# Tuning a nanobody against Immunity protein 35

A tryptophan sits where a loop meets a strand in Immunity protein 35 from Pelagibius litoralis. It belongs to a site that combines largely hydrophobic strands with a helix bearing two aspartates. Here we follow a nanobody against that site, comparing each mutation with the running best. Every structure is a prediction, and every verdict on binding is computed from those modelled interfaces rather than measured.

Target: MPHDPKILERLRDATAALTRLERGEEPSPEELKAAPKLDWWYLTEHHGALALGGVVTGHPTLPEGAHIYTSCLLWVAEDQRAARTLSRFYRLGTPLDDVLATKN

Starting nanobody: QVQLVESGGGLVQAGDSLRVSCAGSGFTFSSAILGWFRQAPGKEREFVASIQLLNIKNYADSVRGRFTISRDNAESMMYLQMNSLKPEDTAVYYCAASDHHGVRTGGEEEYDYWGQGTQVTVSS

Numbering runs sequentially along each chain, with no antibody scheme. At the start, the binder's CDR2 loop lies mainly against the strands, while CDR3 meets the helix.

1. We begin with Q to W at position 52 in CDR2, where the glutamine rests against target L43. Introducing this mutation sharply lowers predicted affinity. The variant has no reliable modelled placement, so it is only a guess that the indole is too bulky.

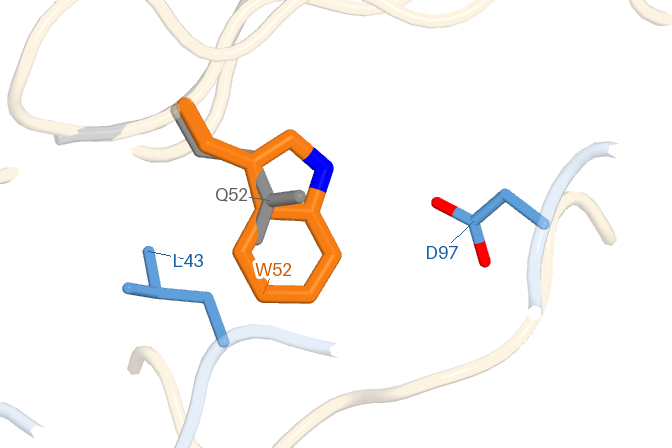
Q to W at position 52 with target L43 and D97, showing the old side chain in gray, the new in orange and target residues in blue. The close-ups each come from a single predicted structure, whose polar contacts are dashed; the discussion ignores those that don't recur across predictions.

2. This step pairs L to I at position 53 with K to D at position 57. The leucine touches target L43 and L50, and the lysine's backbone hydrogen-bonds to target Q80. With both mutations, affinity is expected to fall steeply. No dependable pose emerges, and neither change can be blamed alone.

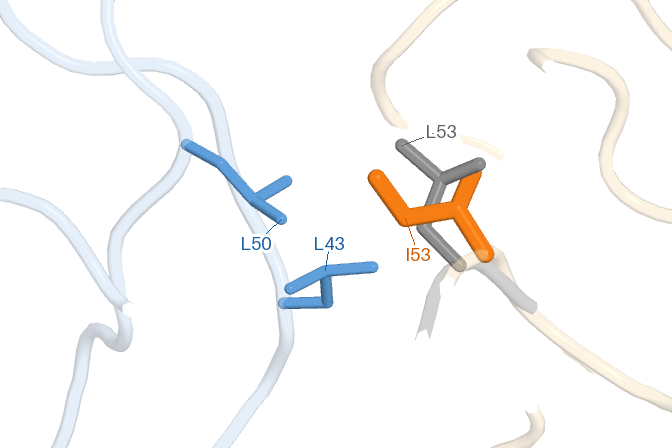
L to I at position 53, overlaid on the earlier design's pose, with target L43 and L50.

3. Next come L to P at position 53 and H to R at position 100, in CDR3. The leucine contacts target L43 and L50, while the histidine has no steady partner. This variant is predicted to engage the target more strongly than the running best, and both mutations carry forward. The proline keeps only L43, the arginine finds no lasting contact, and binder L54 loses target L50. These contacts do not explain the gain. Proline may stiffen CDR2, but its contribution is not isolated.

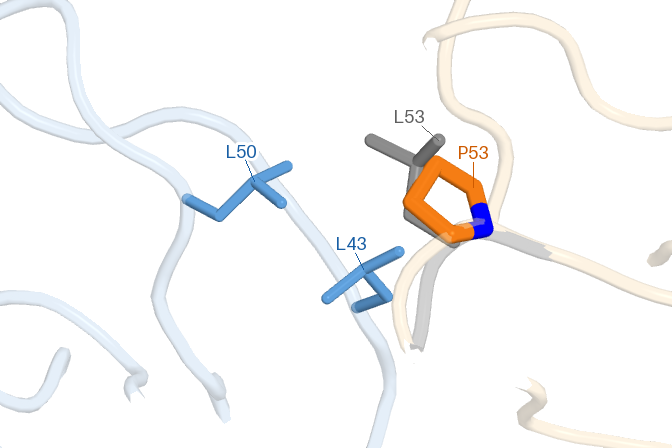
L to P at position 53, with target L43 and L50.

4. I to L at position 56 alters a CDR2 side chain nestled against target W41, L43 and V76. Introducing leucine lowers predicted affinity. It keeps W41 and V76 but loses L43, which suggests that the location of the side chain's branch matters.

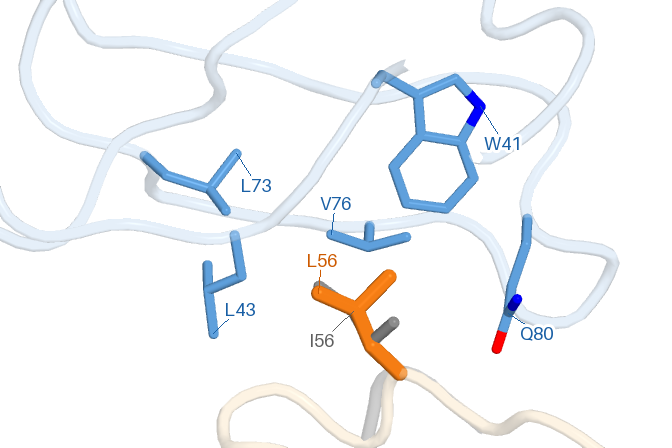
I to L at position 56, with target W41, L43 and V76.

5. G to E at position 106 adds a side chain where CDR3 only grazes target D97 and T102. With glutamate here, affinity is expected to decrease. It merely brushes target D97 and A101, and its negative charge probably sits poorly near the helix's aspartates.

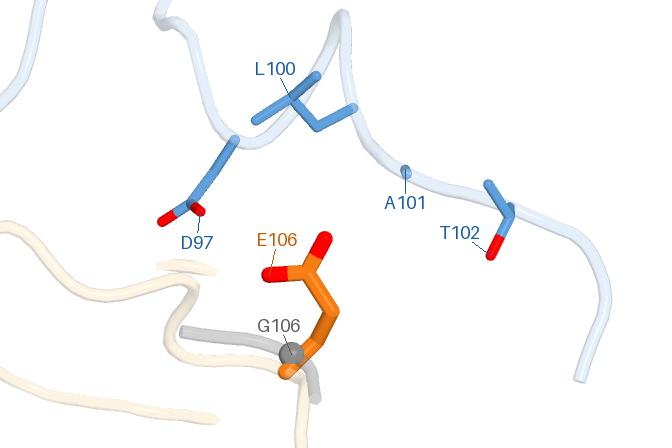
G to E at position 106, with target D97, A101 and T102.

6. P to D at position 53 replaces the proline lying against target L43. The variant is modelled as binding less strongly than the running best. Aspartate reaches both target L43 and L50, but pressing a charge against leucines probably costs more than the contact returns.

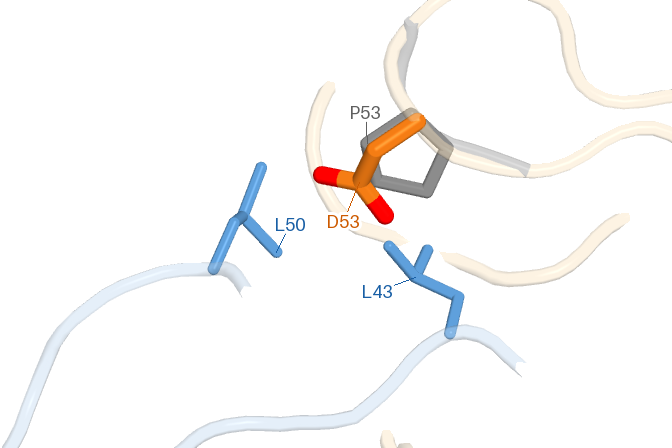
P to D at position 53, with target L43 and L50.

7. I to M at position 56 returns to the isoleucine touching target W41, L43 and V76. Introducing methionine greatly lowers predicted affinity. The W41 contact disappears, and binder N58 and T105 no longer nestle against target D97, although binder V103 gains target L100. A flexible, unbranched chain may seat the binder less precisely.

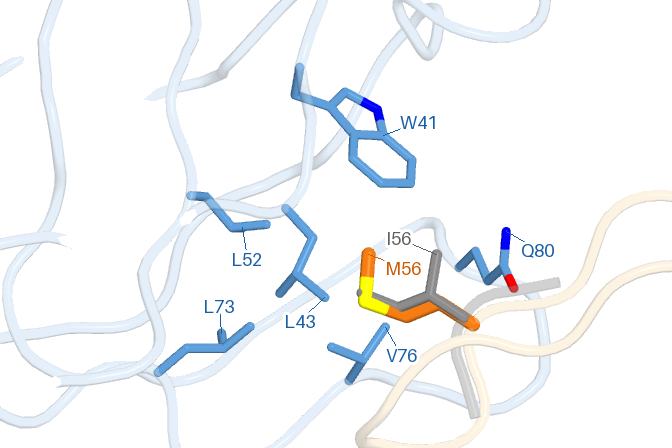
I to M at position 56, with target W41, L43 and V76.

8. L to W at position 54 comes with K to L at position 57. The original leucine touches target L73 and V76, and the lysine's backbone bonds to target Q80. With this pair, affinity is expected to drop. The tryptophan spreads across target L43, L50 and L73 through V76, hydrogen-bonding to the L74 backbone. The Q80 bond survives, and binder H101 gains target L50. The richer contacts do not explain the loss, and either mutation could be responsible.

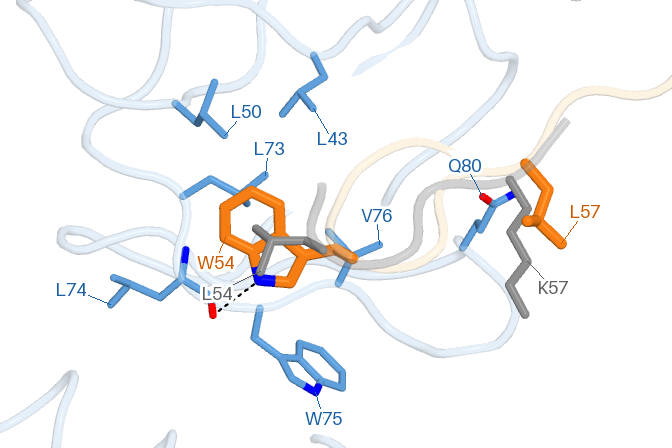
L to W at position 54 and K to L at position 57, with target L43, L50, L73 through V76 and Q80.

9. K to P at position 57 is combined with R to P at position 104. The lysine bonds through its backbone to target Q80, and the arginine leans on target L100 and T102. This variant is predicted to engage far less strongly than the running best, and its placement is uncertain. Proline removes a backbone NH and restricts loop shape, which could hurt at either position.

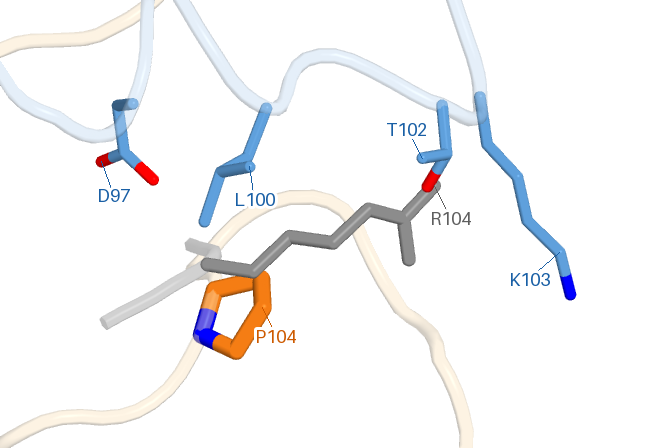
R to P at position 104, with target D97, L100 and T102.

10. I to V at position 56 trims a carbon from the side chain meeting target W41, L43 and V76. Introducing valine lowers predicted affinity. Those contacts persist and binder L54 gains target L50 and L74, but binder P53 loses target L43. Target D97 also loses its contact with binder N58 and its bond to the backbone of binder T105. The shorter side chain may let the binder shift.

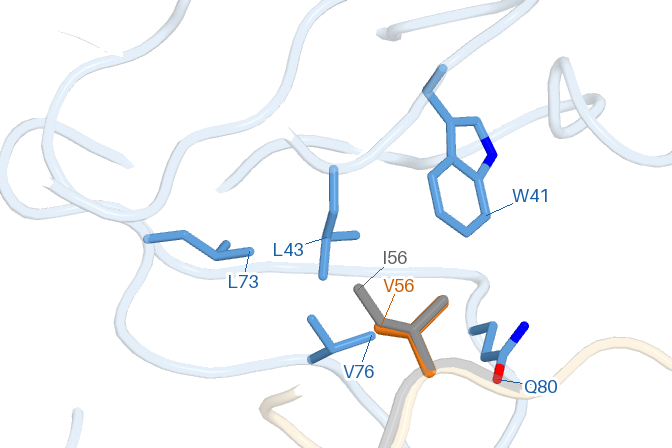
I to V at position 56, with target W41, L43 and V76.

11. Q to N at position 52 shortens the amide side chain beside target L43. With asparagine here, affinity is expected to plunge. There is no trustworthy pose to inspect, but alongside step 1 the result suggests that glutamine's size and reach suit this spot.

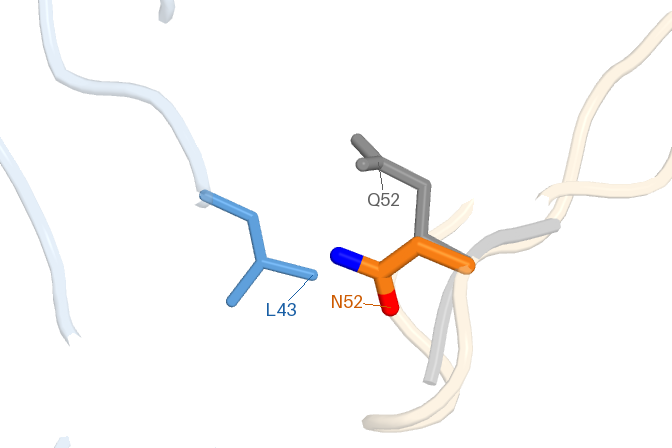
Q to N at position 52, overlaid on the earlier design's pose, with target L43.

12. This step joins L to A at position 54 with T to V at position 105. The leucine contacts target L73 and V76, while the threonine hydrogen-bonds to target D97 through both backbone and side chain. The variant is computed to bind far more weakly than the running best. It cannot be placed with confidence, and the missing hydrophobic bulk, the missing hydroxyl or both could be the cause.

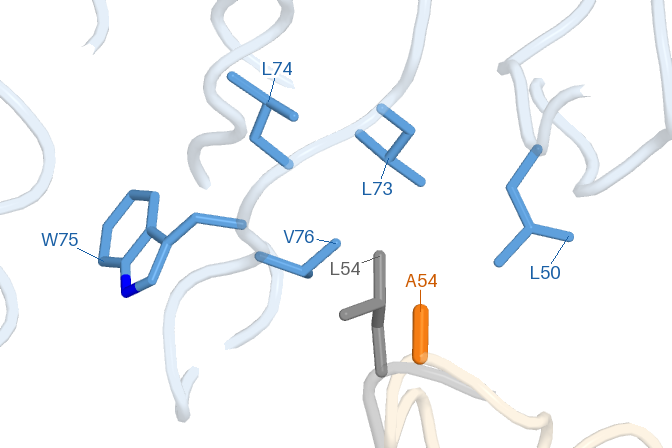
L to A at position 54, overlaid on the earlier design's pose, with target L73 and V76.

13. G to R at position 106 replaces the glycine that skims target D97 and T102. Introducing arginine raises predicted affinity, and it joins the running best. It forms a salt bridge with target D98 and lies against target A101, while binder N58 trades simple contact with D97 for hydrogen bonds to both aspartates. Given glutamate's result in step 5, complementary charge is the likely reason.

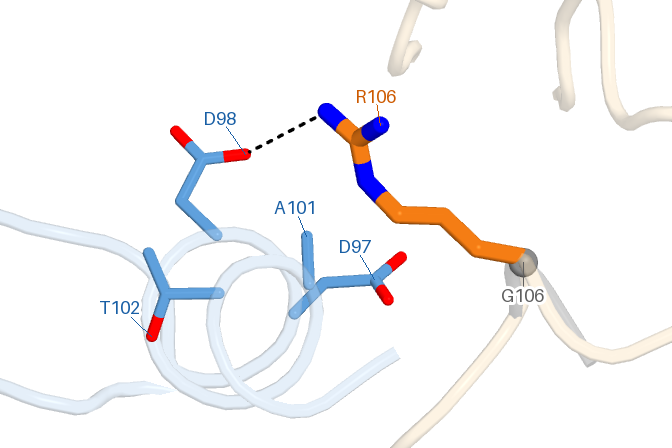
G to R at position 106, with target D97, D98 and A101.

14. R to N at position 104 removes a charge from the CDR3 residue resting on target L100. With this mutation, affinity is expected to stay about level, and the running best keeps its arginine. Asparagine still touches L100, although binder N58 loses its bond to target D97. The L100 contact apparently needs no positive charge.

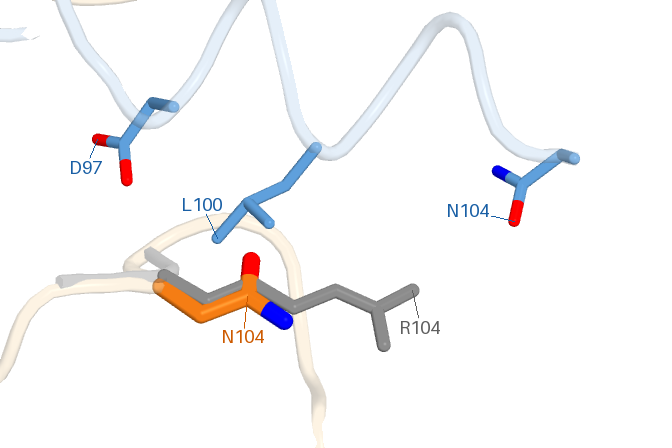
R to N at position 104, with target D97 and L100.

15. Now L to A at position 54 accompanies R to N at position 104. The leucine touches target L73 and V76, and the arginine target L100. This variant is predicted to engage much less strongly than the running best. Asparagine holds L100, but alanine scarcely reaches its partners. Since the asparagine alone changes little, losing leucine's hydrophobic bulk is the likely cause.

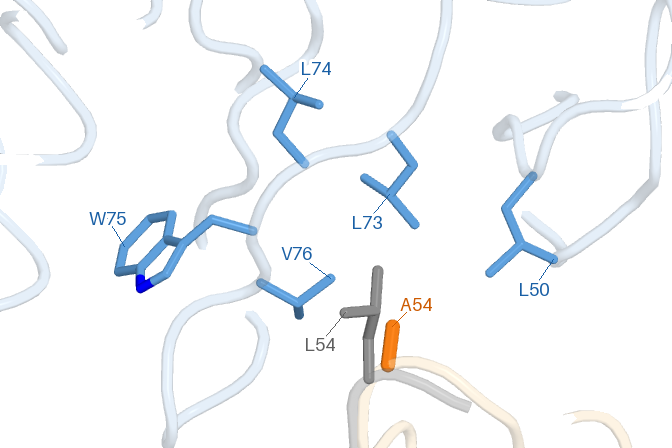
L to A at position 54, with target L73 and V76.

16. N to H at position 55 changes a CDR2 residue in glancing contact with target Q80. Introducing histidine leaves predicted affinity about the same, and it is not carried forward. The ring also just brushes Q80, suggesting that this position contributes little.

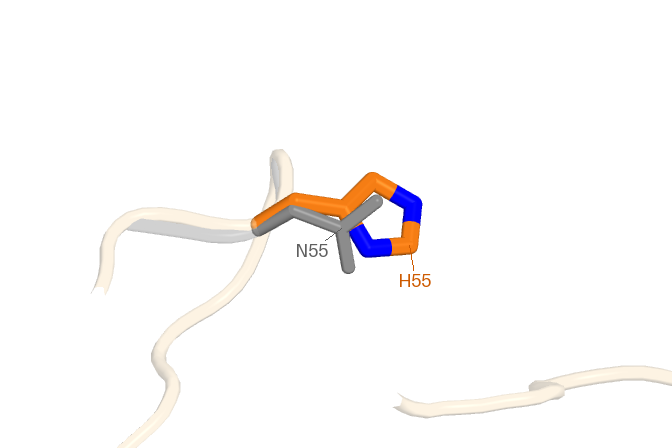
N to H at position 55, with no target residue close enough to draw.

17. V to P at position 103 alters the CDR3 residue set against target Y42 and L96. With proline here, affinity is expected to increase, and the mutation is kept. The ring retains both contacts and adds target L100, while the backbone hydrogen-bonds to that of target D97. Proline may hold the loop in a shape that matches the helix.

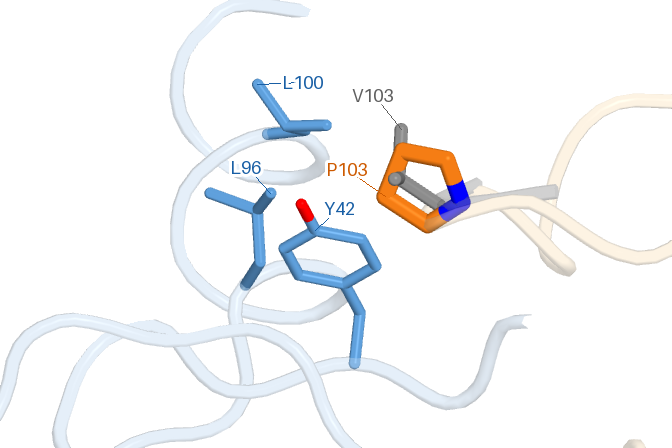
V to P at position 103, with target Y42, L96 and L100.

18. L to I at position 54 reshapes a side chain that now touches target L73 and L74. The variant is modelled as engaging less strongly than the running best. Isoleucine keeps both and adds target W75, but binder P103 loses its backbone bond to target D97. Branching nearer the backbone may nudge the binder out of position.

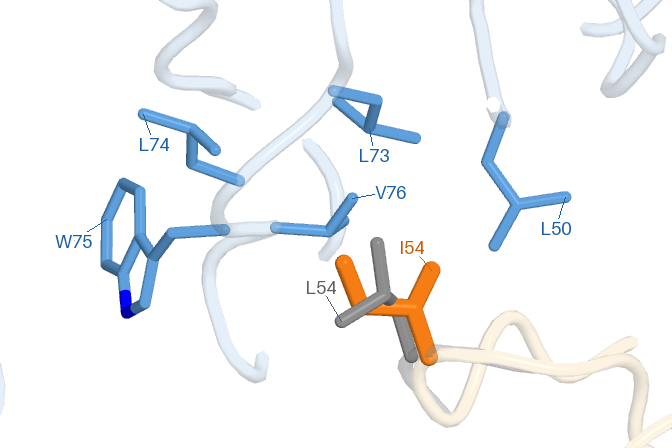
L to I at position 54, with target L73, L74 and W75.

19. I to L at position 56 is paired with G to T at position 102. The isoleucine contacts target W41, L43 and V76, and the glycine lightly touches L43. Introducing both lowers predicted affinity. Leucine keeps isoleucine's partners and adds target Q80, and binder L54 gains target L50. However, the threonine finds no stable contact, and binder P103 loses its bond to target D97. Step 4 makes leucine a suspect, though threonine may contribute.

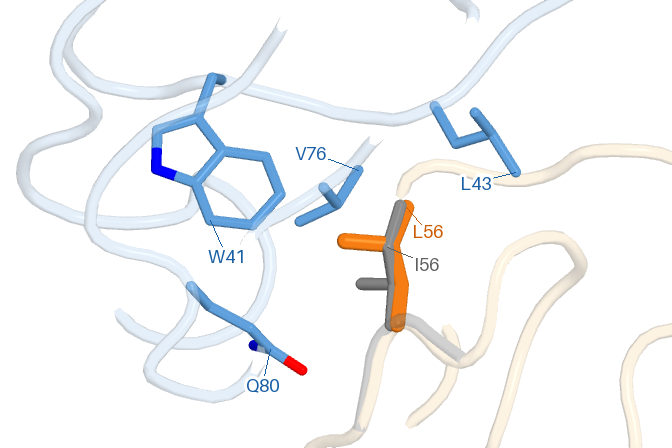
I to L at position 56, with target W41, L43, V76 and Q80.

The best design overall comes from step 17. It carries L to P at position 53, H to R at position 100, V to P at position 103 and G to R at position 106. Its predicted binding is far better than the starting nanobody's, and its interface is modelled with confidence.

Final nanobody: QVQLVESGGGLVQAGDSLRVSCAGSGFTFSSAILGWFRQAPGKEREFVASIQPLNIKNYADSVRGRFTISRDNAESMMYLQMNSLKPEDTAVYYCAASDRHGPRTRGEEEYDYWGQGTQVTVSS

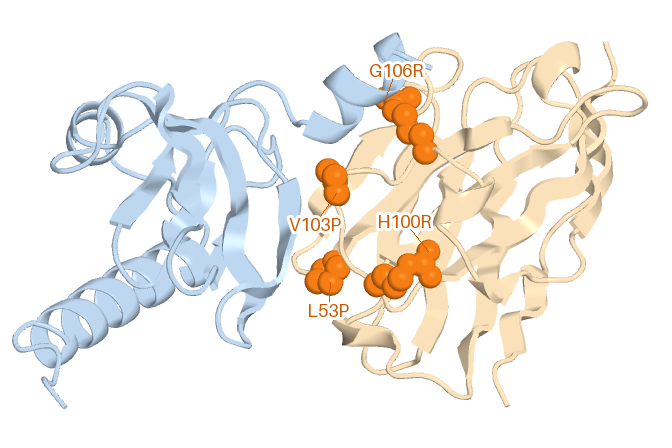
The whole final complex, with the target in pale blue, the binder in pale orange and side chains that differ from the start as orange spheres.

On the target's strands, the predictions favor a closely fitted CDR2: glutamine at 52 and proline at 53 against target L43, leucine at 54 against target L73 and L74, and isoleucine at 56 against target W41, L43 and V76. Binder K57 adds a salt bridge to target E78 and a backbone bond to target Q80.

At the helix, they favor proline at 103 against target Y42, L96 and L100, hydrogen bonds from binder N58 and T105 to target D97, and arginine at 106 opposite target D98. Binder positions 55 and 104 each tolerate the polar swap tried. The predictions argue against acidic residues at 53 or 106, resizing the glutamine at 52, and shrinking or reshaping the side chains at 54 and 56, even when a replacement touches more of the target.